# Designing a minibinder for a Uma2 family endonuclease

The target is a Uma2 family endonuclease from a Gammaproteobacteria bacterium.

Target sequence: MEERARYQLDRKITVDEFQRLGREGFFPEDARLELVDGEVREMTPVGPVHAGIVDRITEALMRRLIDTHRIRVQNPIDLDARNEPQPDIVVAKRLPELDHRHPNPPDVLLAIEVSDSTLRQDRRQKIPRYARAGIPESWIIDVGRRRIHIFTDPAGITYQSETAHALGDTIESPTIRALRVPASEILPRD

Starting binder sequence: GMTDKDYAQWGKELKTYVEDMKKNPKILAMIRADGVDPDDFFSNLEDFIKRMLRAKVSRREFVKEARKFIKREGLSQLAVANVLRRLVVGEPN

In silico complex, binder last:
């Protein structure tokens, strides 16, 4: 109860303010935080199923893209002046400047979210945020239904195309030609 | 490390932030809601700031010590967070 009040500010803040507060020790060192529409949100600790799928995706991406792309795992991106979320996985261009700053929308090719119990919120809140920022492709890994949803063609707050893929399918990224992954590498069998 | 010029500039920033808080109805209401007199609080805060600047504390150490100080003055966690935020980033322009 009192820990959450530490982040409840009386106004929305910018990414610049959020980063300065972090650097100067305003937030607890062990807190996993993101900035969403100017509000500081504490991220829920990931469970083992969620983490295992993130591991699987990370391995699959590294085998195919390590030499050509930058891969961020549960690290921030700067979408705009009031939004610094932490997607589960981001594939970005391999740019030297990413050693010194977080990726912004022109750097990002793909954002991936693993939805263990949060599918409705992820589809209603995260996906539109990525679309508004112009991120060309987003994935939701629906753990419960064992489906991978791929969103492309952002326009405003929506993606114009959505496809769904099952465990027996091969995922082919429309944005990243080298990214062709059997769904069984991402989703565990029962 | 911060130079003497850096501390002089920071001292000017902190003075501005405190003066802005004295004029902010939301901050005054938070302080009063916790049973604390705003004039006493700000007088004590200004003395605290002088001590920290004379001790040439780092910005991170200042935030750590300021949080302790504001809590000891009797403010709730909500008021502590919002006073402390203003000591770091000020009011928006």
């Amino acid at each position: 109860m009192e820990e959450r009040a530490r982040y409840q500010l009386d106004r929305k803040i910018t990414v610049d303010e959020f980063q300065r507060l972090g650097r100067e020790g305003f937030f607890p060192e062990d807190a996993r935080l993101e900035l969403v529409d100017g509000e500081v949100r504490e991220m829920t600790p990931v469970g083992p199923v969620h983490a295992g799928i993130v591991d699987r995706i990370t391995e699959a991406l590294m085998r195919r893209l390590i030499d050509t792309h930058r891969i961020r795992v549960q690290n921030p991106i700067d979408l705009d002046a009031r939004n610094e979320p932490q997607p589960d996985i981001v594939v970005a261009k391999r740019l030297p400047e990413l050693d010194h700053r977080h990726p912004n929308p022109p750097d990002v090719l793909l954002a991936i979210e693993v939805s263990d119990s949060t599918l409705r919120q992820d589809r209603r809140q995260k996906i539109p945020r990525y679309a508004r920022a112009g991120i060309p492709e987003s994935w939701i890994i629906d753990v419960g239904r064992r489906r991978i949803h791929i969103f492309t063609d952002p326009a405003g707050i929506t993606y114009q195309s959505e496809t769904a893929h099952a465990l027996g399918d091969t995922i082919e990224s429309p944005t990243i030609r080298a990214l062709r992954v059997p769904a069984s590498e991402i989703l565990p069998r029962d | 490390g911060m130079t003497d010029k850096d501390y002089a500039q920071w001292g000017k920033e902190l003075k501005t932030y405190v003066e802005d808080m004295k004029k902010n109805p939301k901050i005054l209401a938070m302080i009063r809601a916790d049973g604390v007199d705003p004039d006493d609080f700000f007088s004590n805060l200004e003395d605290f700031i002088k001590r920290m600047l004379r001790a040439k504390v780092s910005r991170r150490e200042f935030v750590k010590e300021a949080r302790k100080f504001i809590k000891r003055e009797g403010l709730s966690q909500l008021a502590v967070a919002n006073v402390l935020r203003r000591l770091v980033v000020g009011e928006p322009n």

Every structure and outcome described here is a computed prediction rather than a laboratory measurement.

## 1. N82I/V88D

Is N82I/V88D predicted to hold the target more firmly than the starting binder, which serves as the first template?

Result: No, far less firmly, so the template stays. Both positions lie in binder helix 5. N82 hydrogen-bonds to the backbone of target Q8 and D10 and rests against L9 and D10, while V88 touches target L21 and E24. Isoleucine has no side-chain hydrogen-bonding groups, and aspartate would put a negative charge near E24. Either could be responsible, and the variant has no reliable modelled pose to examine.

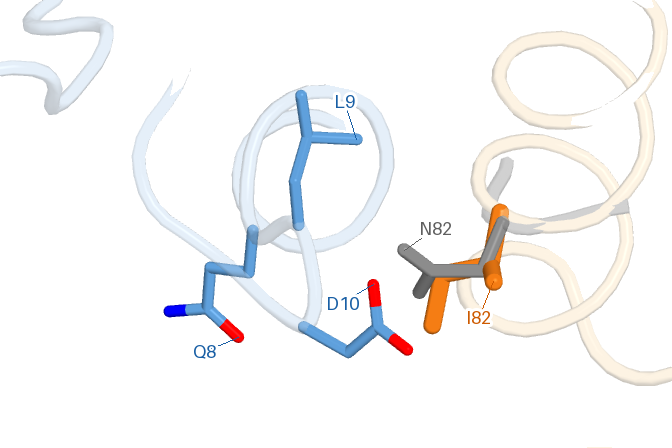
N82I laid onto the template's pose near target Q8, L9 and D10, with the old side chain gray, the new one orange and target residues blue. Each close-up shows one of several predicted models, with close polar atoms joined by dashes; some don't hold up in repeat predictions, and the text doesn't count them.

## 2. N82R/L84Y

With N82R/L84Y, is the binder expected to become less sticky toward the target?

Result: Yes, much less sticky, and the template is unchanged. Arginine may be too long to reproduce N82's hydrogen bonds to the target backbone. Tyrosine is larger and more polar than L84, which lies against target F26 from helix 5. The complex cannot be modelled with confidence, and the two mutations' effects cannot be separated.

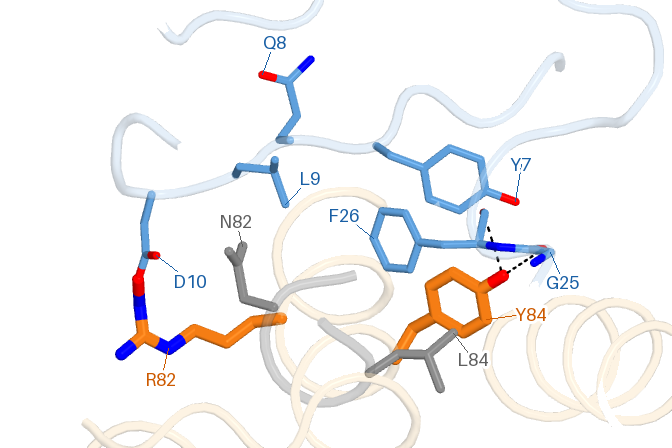
N82R/L84Y with target Y7, Q8, L9, D10, G25 and F26.

## 3. R86L

Would the R86L variant be predicted to bind less well than the template?

Result: Yes, less well, so it is set aside. R86, in binder helix 5, forms a salt bridge with D10 on a target loop. Leucine makes no lasting contact with the target, and losing the charge pair is the likely cost.

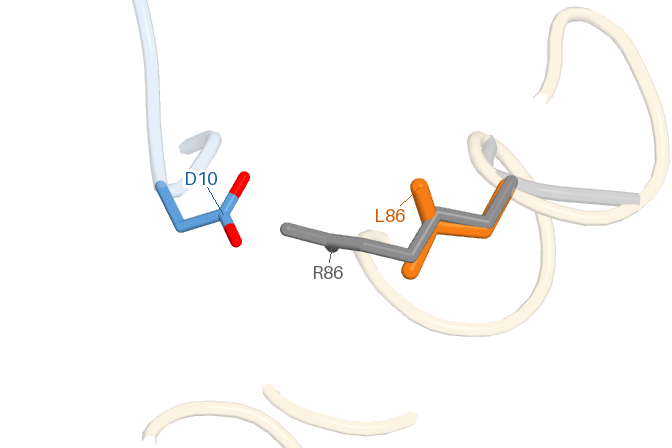
R86L with target D10.

## 4. L84S

Up, down, or flat: predicted binding after L84S?

Result: Sharply down, and L84 is retained. This mutation alone leaves the binder without a dependable pose. Serine is small and polar, so it probably cannot replace leucine's hydrophobic contact with the ring of target F26.

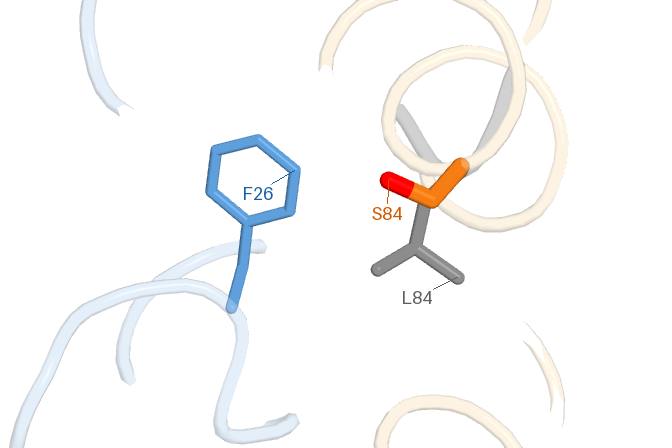
L84S with target F26.

## 5. L84I/V88Y

Is there any predicted binding penalty from L84I/V88Y?

Result: Yes, a large one, so neither mutation is kept. Isoleucine preserves the greasy character of L84 but branches closer to the backbone, which may spoil the fit with target F26. Tyrosine may be too bulky for V88's place against target L21 and E24. No trustworthy pose emerges, and either change or both could be at fault.

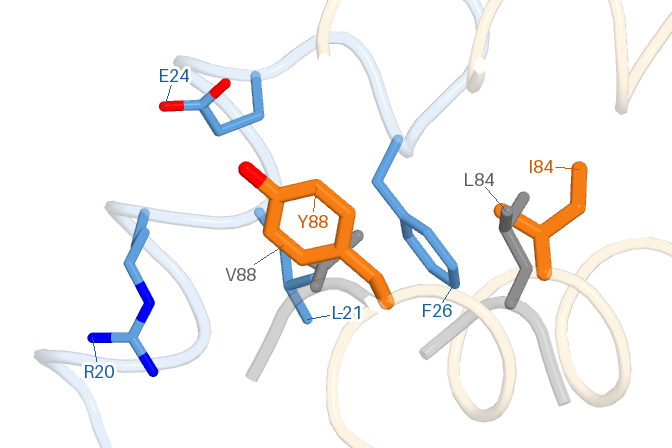
L84I/V88Y with target R20, L21, E24 and F26.

## 6. E13Q

Does E13Q bring about stronger predicted binding than the template's?

Result: No, predicted binding weakens, and E13 stays. The mutation removes a negative charge from binder helix 1. Neither glutamate nor glutamine touches the target consistently, so the contacts do not explain the loss.

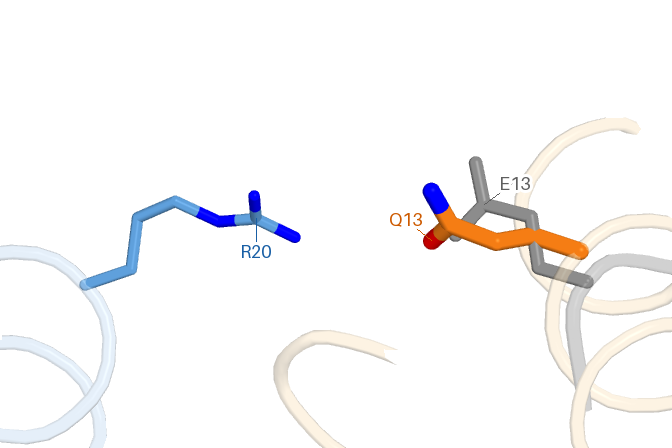
E13Q with target R20.

## 7. R85K/V88I

Does R85K/V88I leave the target bound more firmly in the prediction?

Result: Yes, more firmly, and this design becomes the template. Like the arginine it replaces in helix 5, K85 forms a salt bridge with target D10 and touches L9, L21 and F26. It no longer leans on target R11, though the two positive charges remain close.

I88 keeps valine's contacts with target L21 and E24, and its extra carbon reaches F26. The backbone hydrogen bond from position 88 to target R20 is not seen here, while the backbone of binder G90 gains one to target R11. Fuller hydrophobic packing is a plausible cause, but neither mutation can be credited on its own.

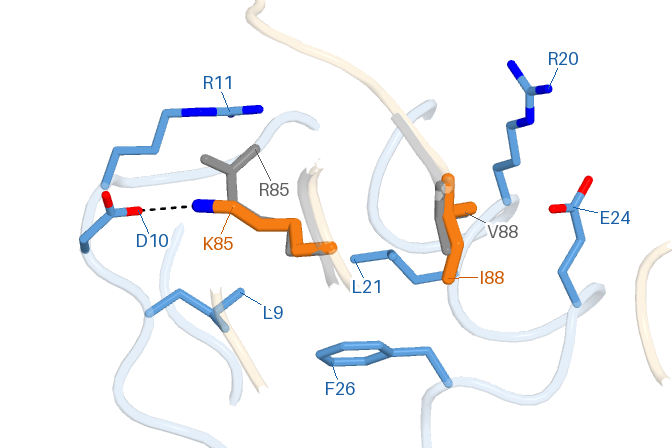
R85K/V88I with target L9, D10, R11, R20, L21, E24 and F26.

## 8. K26H/M30H

Does K26H/M30H make the binder less sticky toward the target, as modelled?

Result: No, it is about equally sticky, and the R85K/V88I template stays. In binder helix 2, K26 hydrogen-bonds to the backbone of target D10, and M30 rests against the same residue. Neither histidine maintains a target contact, which suggests that these two interactions contribute little.

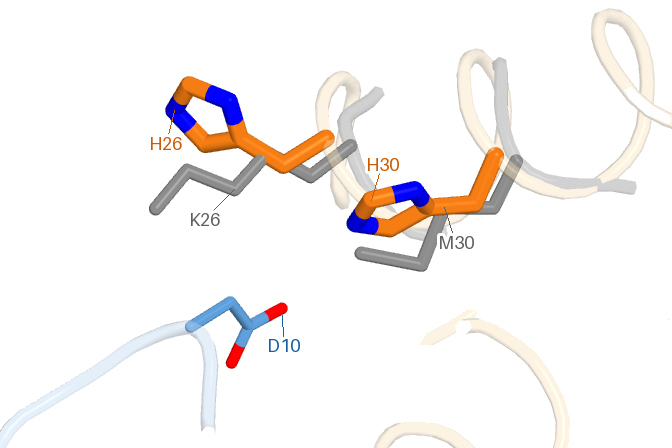
K26H/M30H with target D10.

## 9. K26Q

Would the K26Q variant be expected to bind less well than the template?

Result: No, about as well, and it is not carried forward. Glutamine only grazes target D10, where lysine makes a backbone hydrogen bond. As in the previous design, that bond appears dispensable.

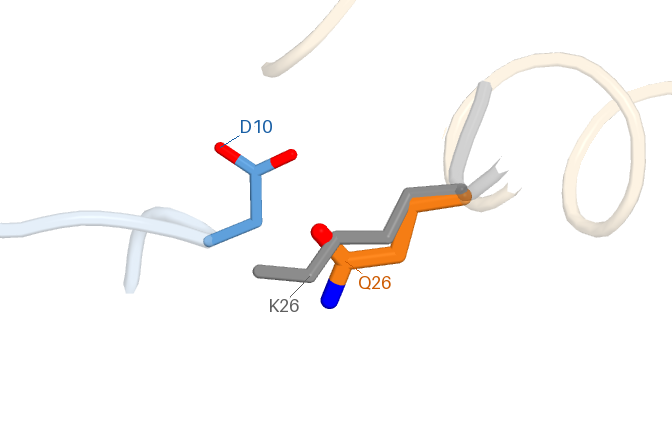
K26Q with target D10.

## 10. P92A

Is predicted binding up, down, or flat after P92A?

Result: Flat, so the template keeps P92. This residue sits in the binder's C-terminal loop against target R11, and alanine preserves the contact, so the proline ring seems unnecessary. Binder L78 also picks up a contact with target Q8, with no net benefit.

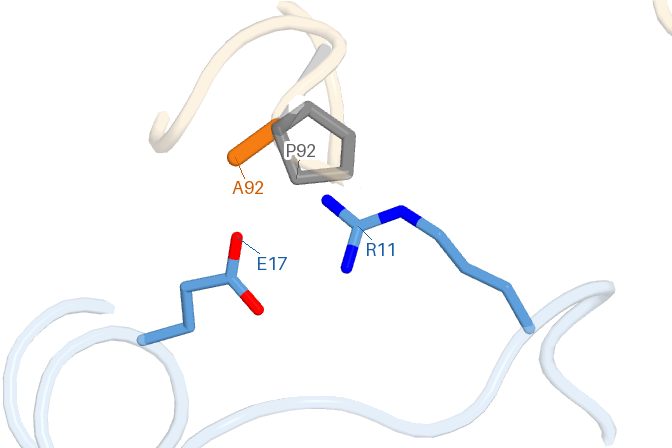
P92A with target R11 and E17.

## 11. A81D

Does A81D carry any predicted binding penalty?

Result: None; it is a bonus, and A81D joins R85K/V88I in the template. A81, in helix 5, only brushes target F26, whereas the longer aspartate lies against it. Binder L78 gains a contact with target Q8, although it also does so with P92A, which brings no gain. The added reach toward F26 may help, but no salt bridge appears, and the contacts do not show why a negative charge suits this spot.

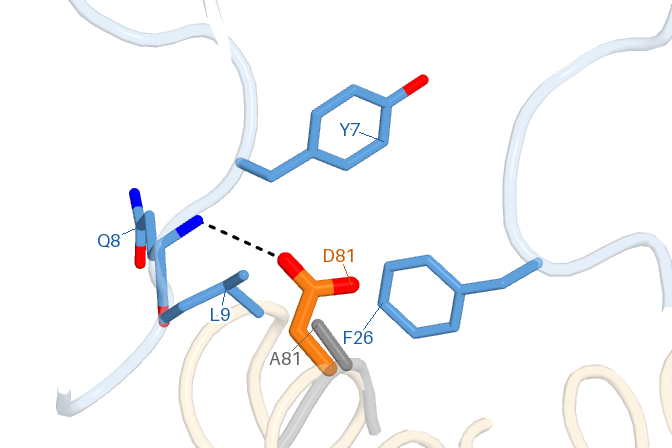
A81D with target Y7, Q8, L9 and F26.

## 12. N82L

Is N82L predicted to give stronger binding than the template?

Result: No, predicted binding weakens greatly, and N82 is retained. Leucine still touches target D10, but the hydrogen bonds to the Q8 and D10 backbone and the contact with L9 disappear. Binder M30 also loses touch with D10.

Leucine is close to asparagine in size, so the missing amide is the likely cause. An amide can both donate and accept hydrogen bonds, which suits the exposed backbone of a loop. This reading also fits the two earlier designs that replace N82.

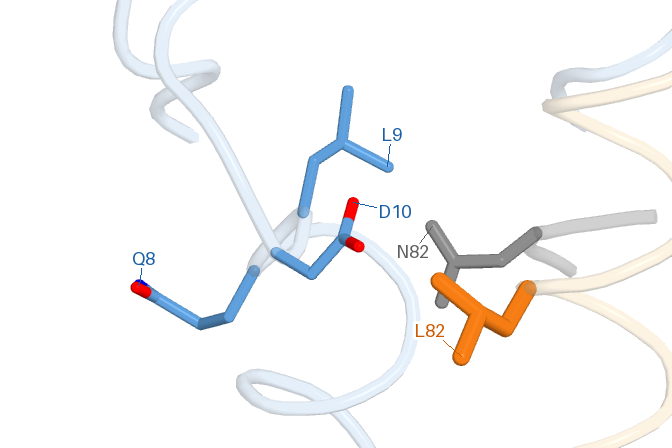
N82L with target Q8, L9 and D10.

## 13. V63K

Is the target expected to be held more firmly after V63K?

Result: No, far less firmly, so the template is unchanged. V63, in binder helix 4, sits against target E24. Lysine might seem a natural partner for a glutamate, yet the variant yields no convincing pose. A long, charged side chain may simply not fit where the compact valine does.

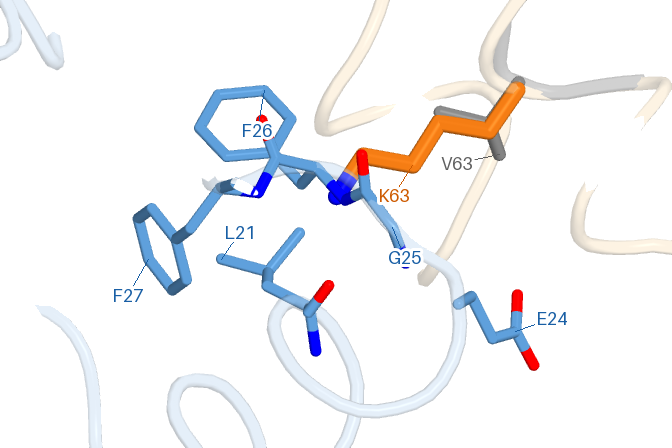
V63K laid onto the template's pose near target L21, E24, G25, F26 and F27.

## 14. V89A

With V89A, does the binder become less sticky in the prediction?

Result: Yes, much less sticky, and V89 stays. From binder helix 5, valine nestles against E17, R20 and L21 on a target helix. Alanine manages only a glancing contact with R20, probably leaving a gap. Binder Q77 gains a hydrogen bond to the backbone of target R6 and a contact with Q8, but these do not make up the loss.

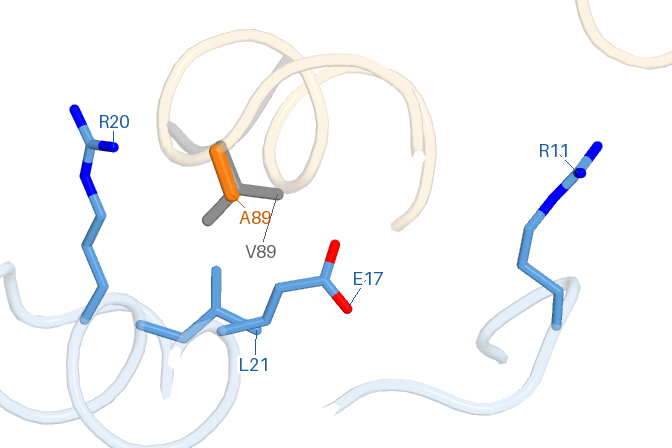
V89A with target R11, E17, R20 and L21.

## 15. K85M

Would the K85M variant be predicted to bind less well than the template?

Result: No, it is predicted to bind better, and K85M enters the template. In the preceding template, K85 pairs with target D10 and touches L21, but its charge sits near target R11. Methionine gives up the salt bridge and lies against target L9, R11, L21 and F26.

The site is largely hydrophobic, so a flexible, uncharged side chain probably suits it better than lysine or the original arginine, while also removing the repulsion with R11. Together these changes seem to outweigh the lost salt bridge.

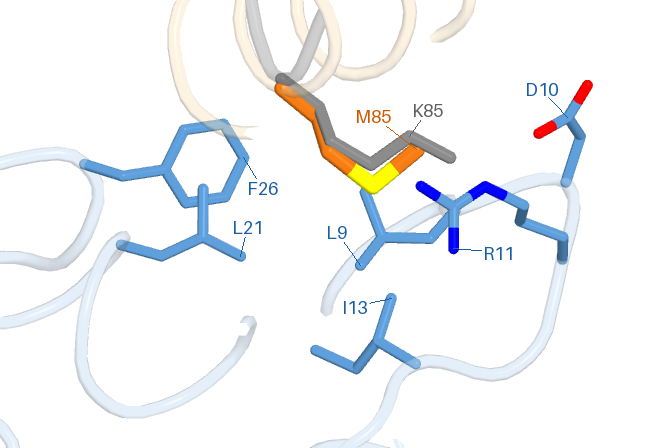
K85M with target L9, D10, R11, L21 and F26.

## 16. I88N

Up, down, or flat: expected binding after I88N?

Result: Down, so I88 is retained. In this template, I88 makes a backbone hydrogen bond to target R20 and touches L21, E24 and F26. Asparagine keeps the backbone bond and the L21 contact but loses E24 and F26. The position appears to prefer a medium-sized hydrophobic side chain, consistent with the poor predictions for the designs containing V88D or V88Y.

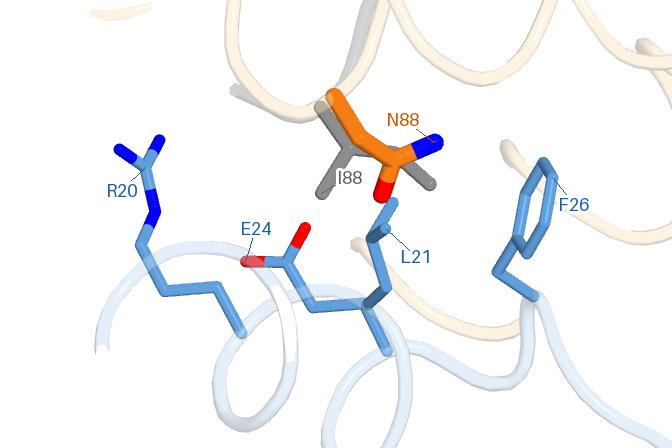
I88N with target R20, L21, E24 and F26.

## The final design

The best design overall is design 15, which carries A81D/R85M/V88I relative to the start. It is predicted to bind far better than the starting binder, and its interface is modelled with confidence.

Final binder sequence: GMTDKDYAQWGKELKTYVEDMKKNPKILAMIRADGVDPDDFFSNLEDFIKRMLRAKVSRREFVKEARKFIKREGLSQLAVDNVLMRLIVGEPN

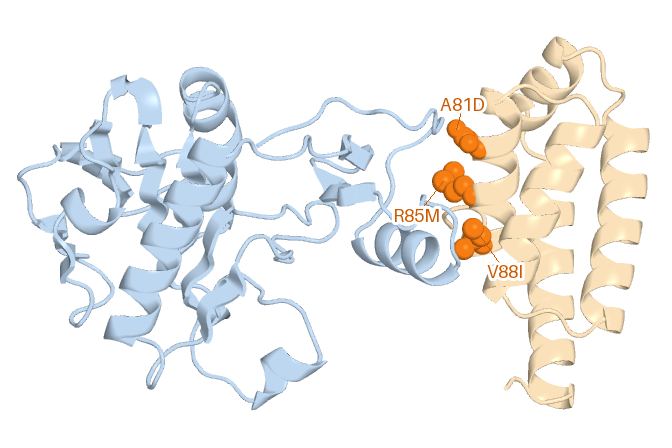
The whole final complex, with the target pale blue, the binder pale orange and the side chains that differ from the start as orange spheres.

## What this target wants from a binder

The predictions favor a binder whose helix 5 covers the hydrophobic surface formed by target L9, L21 and F26. They prefer leucine at binder position 84 and methionine over lysine at 85. At 88 they favor a branched hydrophobic residue such as isoleucine, and at 89 valine over the smaller alanine. Aspartate is preferred to alanine at 81, for less certain reasons.

On the polar side, the predictions favor N82 for its hydrogen bonds to the backbone of target Q8 and D10, and R86 for its salt bridge with D10. In binder helix 4, compact V63 is favored beside target E24. R59 and R60 form salt bridges with target E24 and E29 respectively, though neither is tested by mutation. Binder positions 26, 30 and 92 tolerate the substitutions tried.

The predictions argue against removing the amide at 82 or the charge at 86, shrinking 84 or 89, putting lysine at 63, or making 88 polar. They also disfavor E13Q, even though that position has no lasting contact with the target.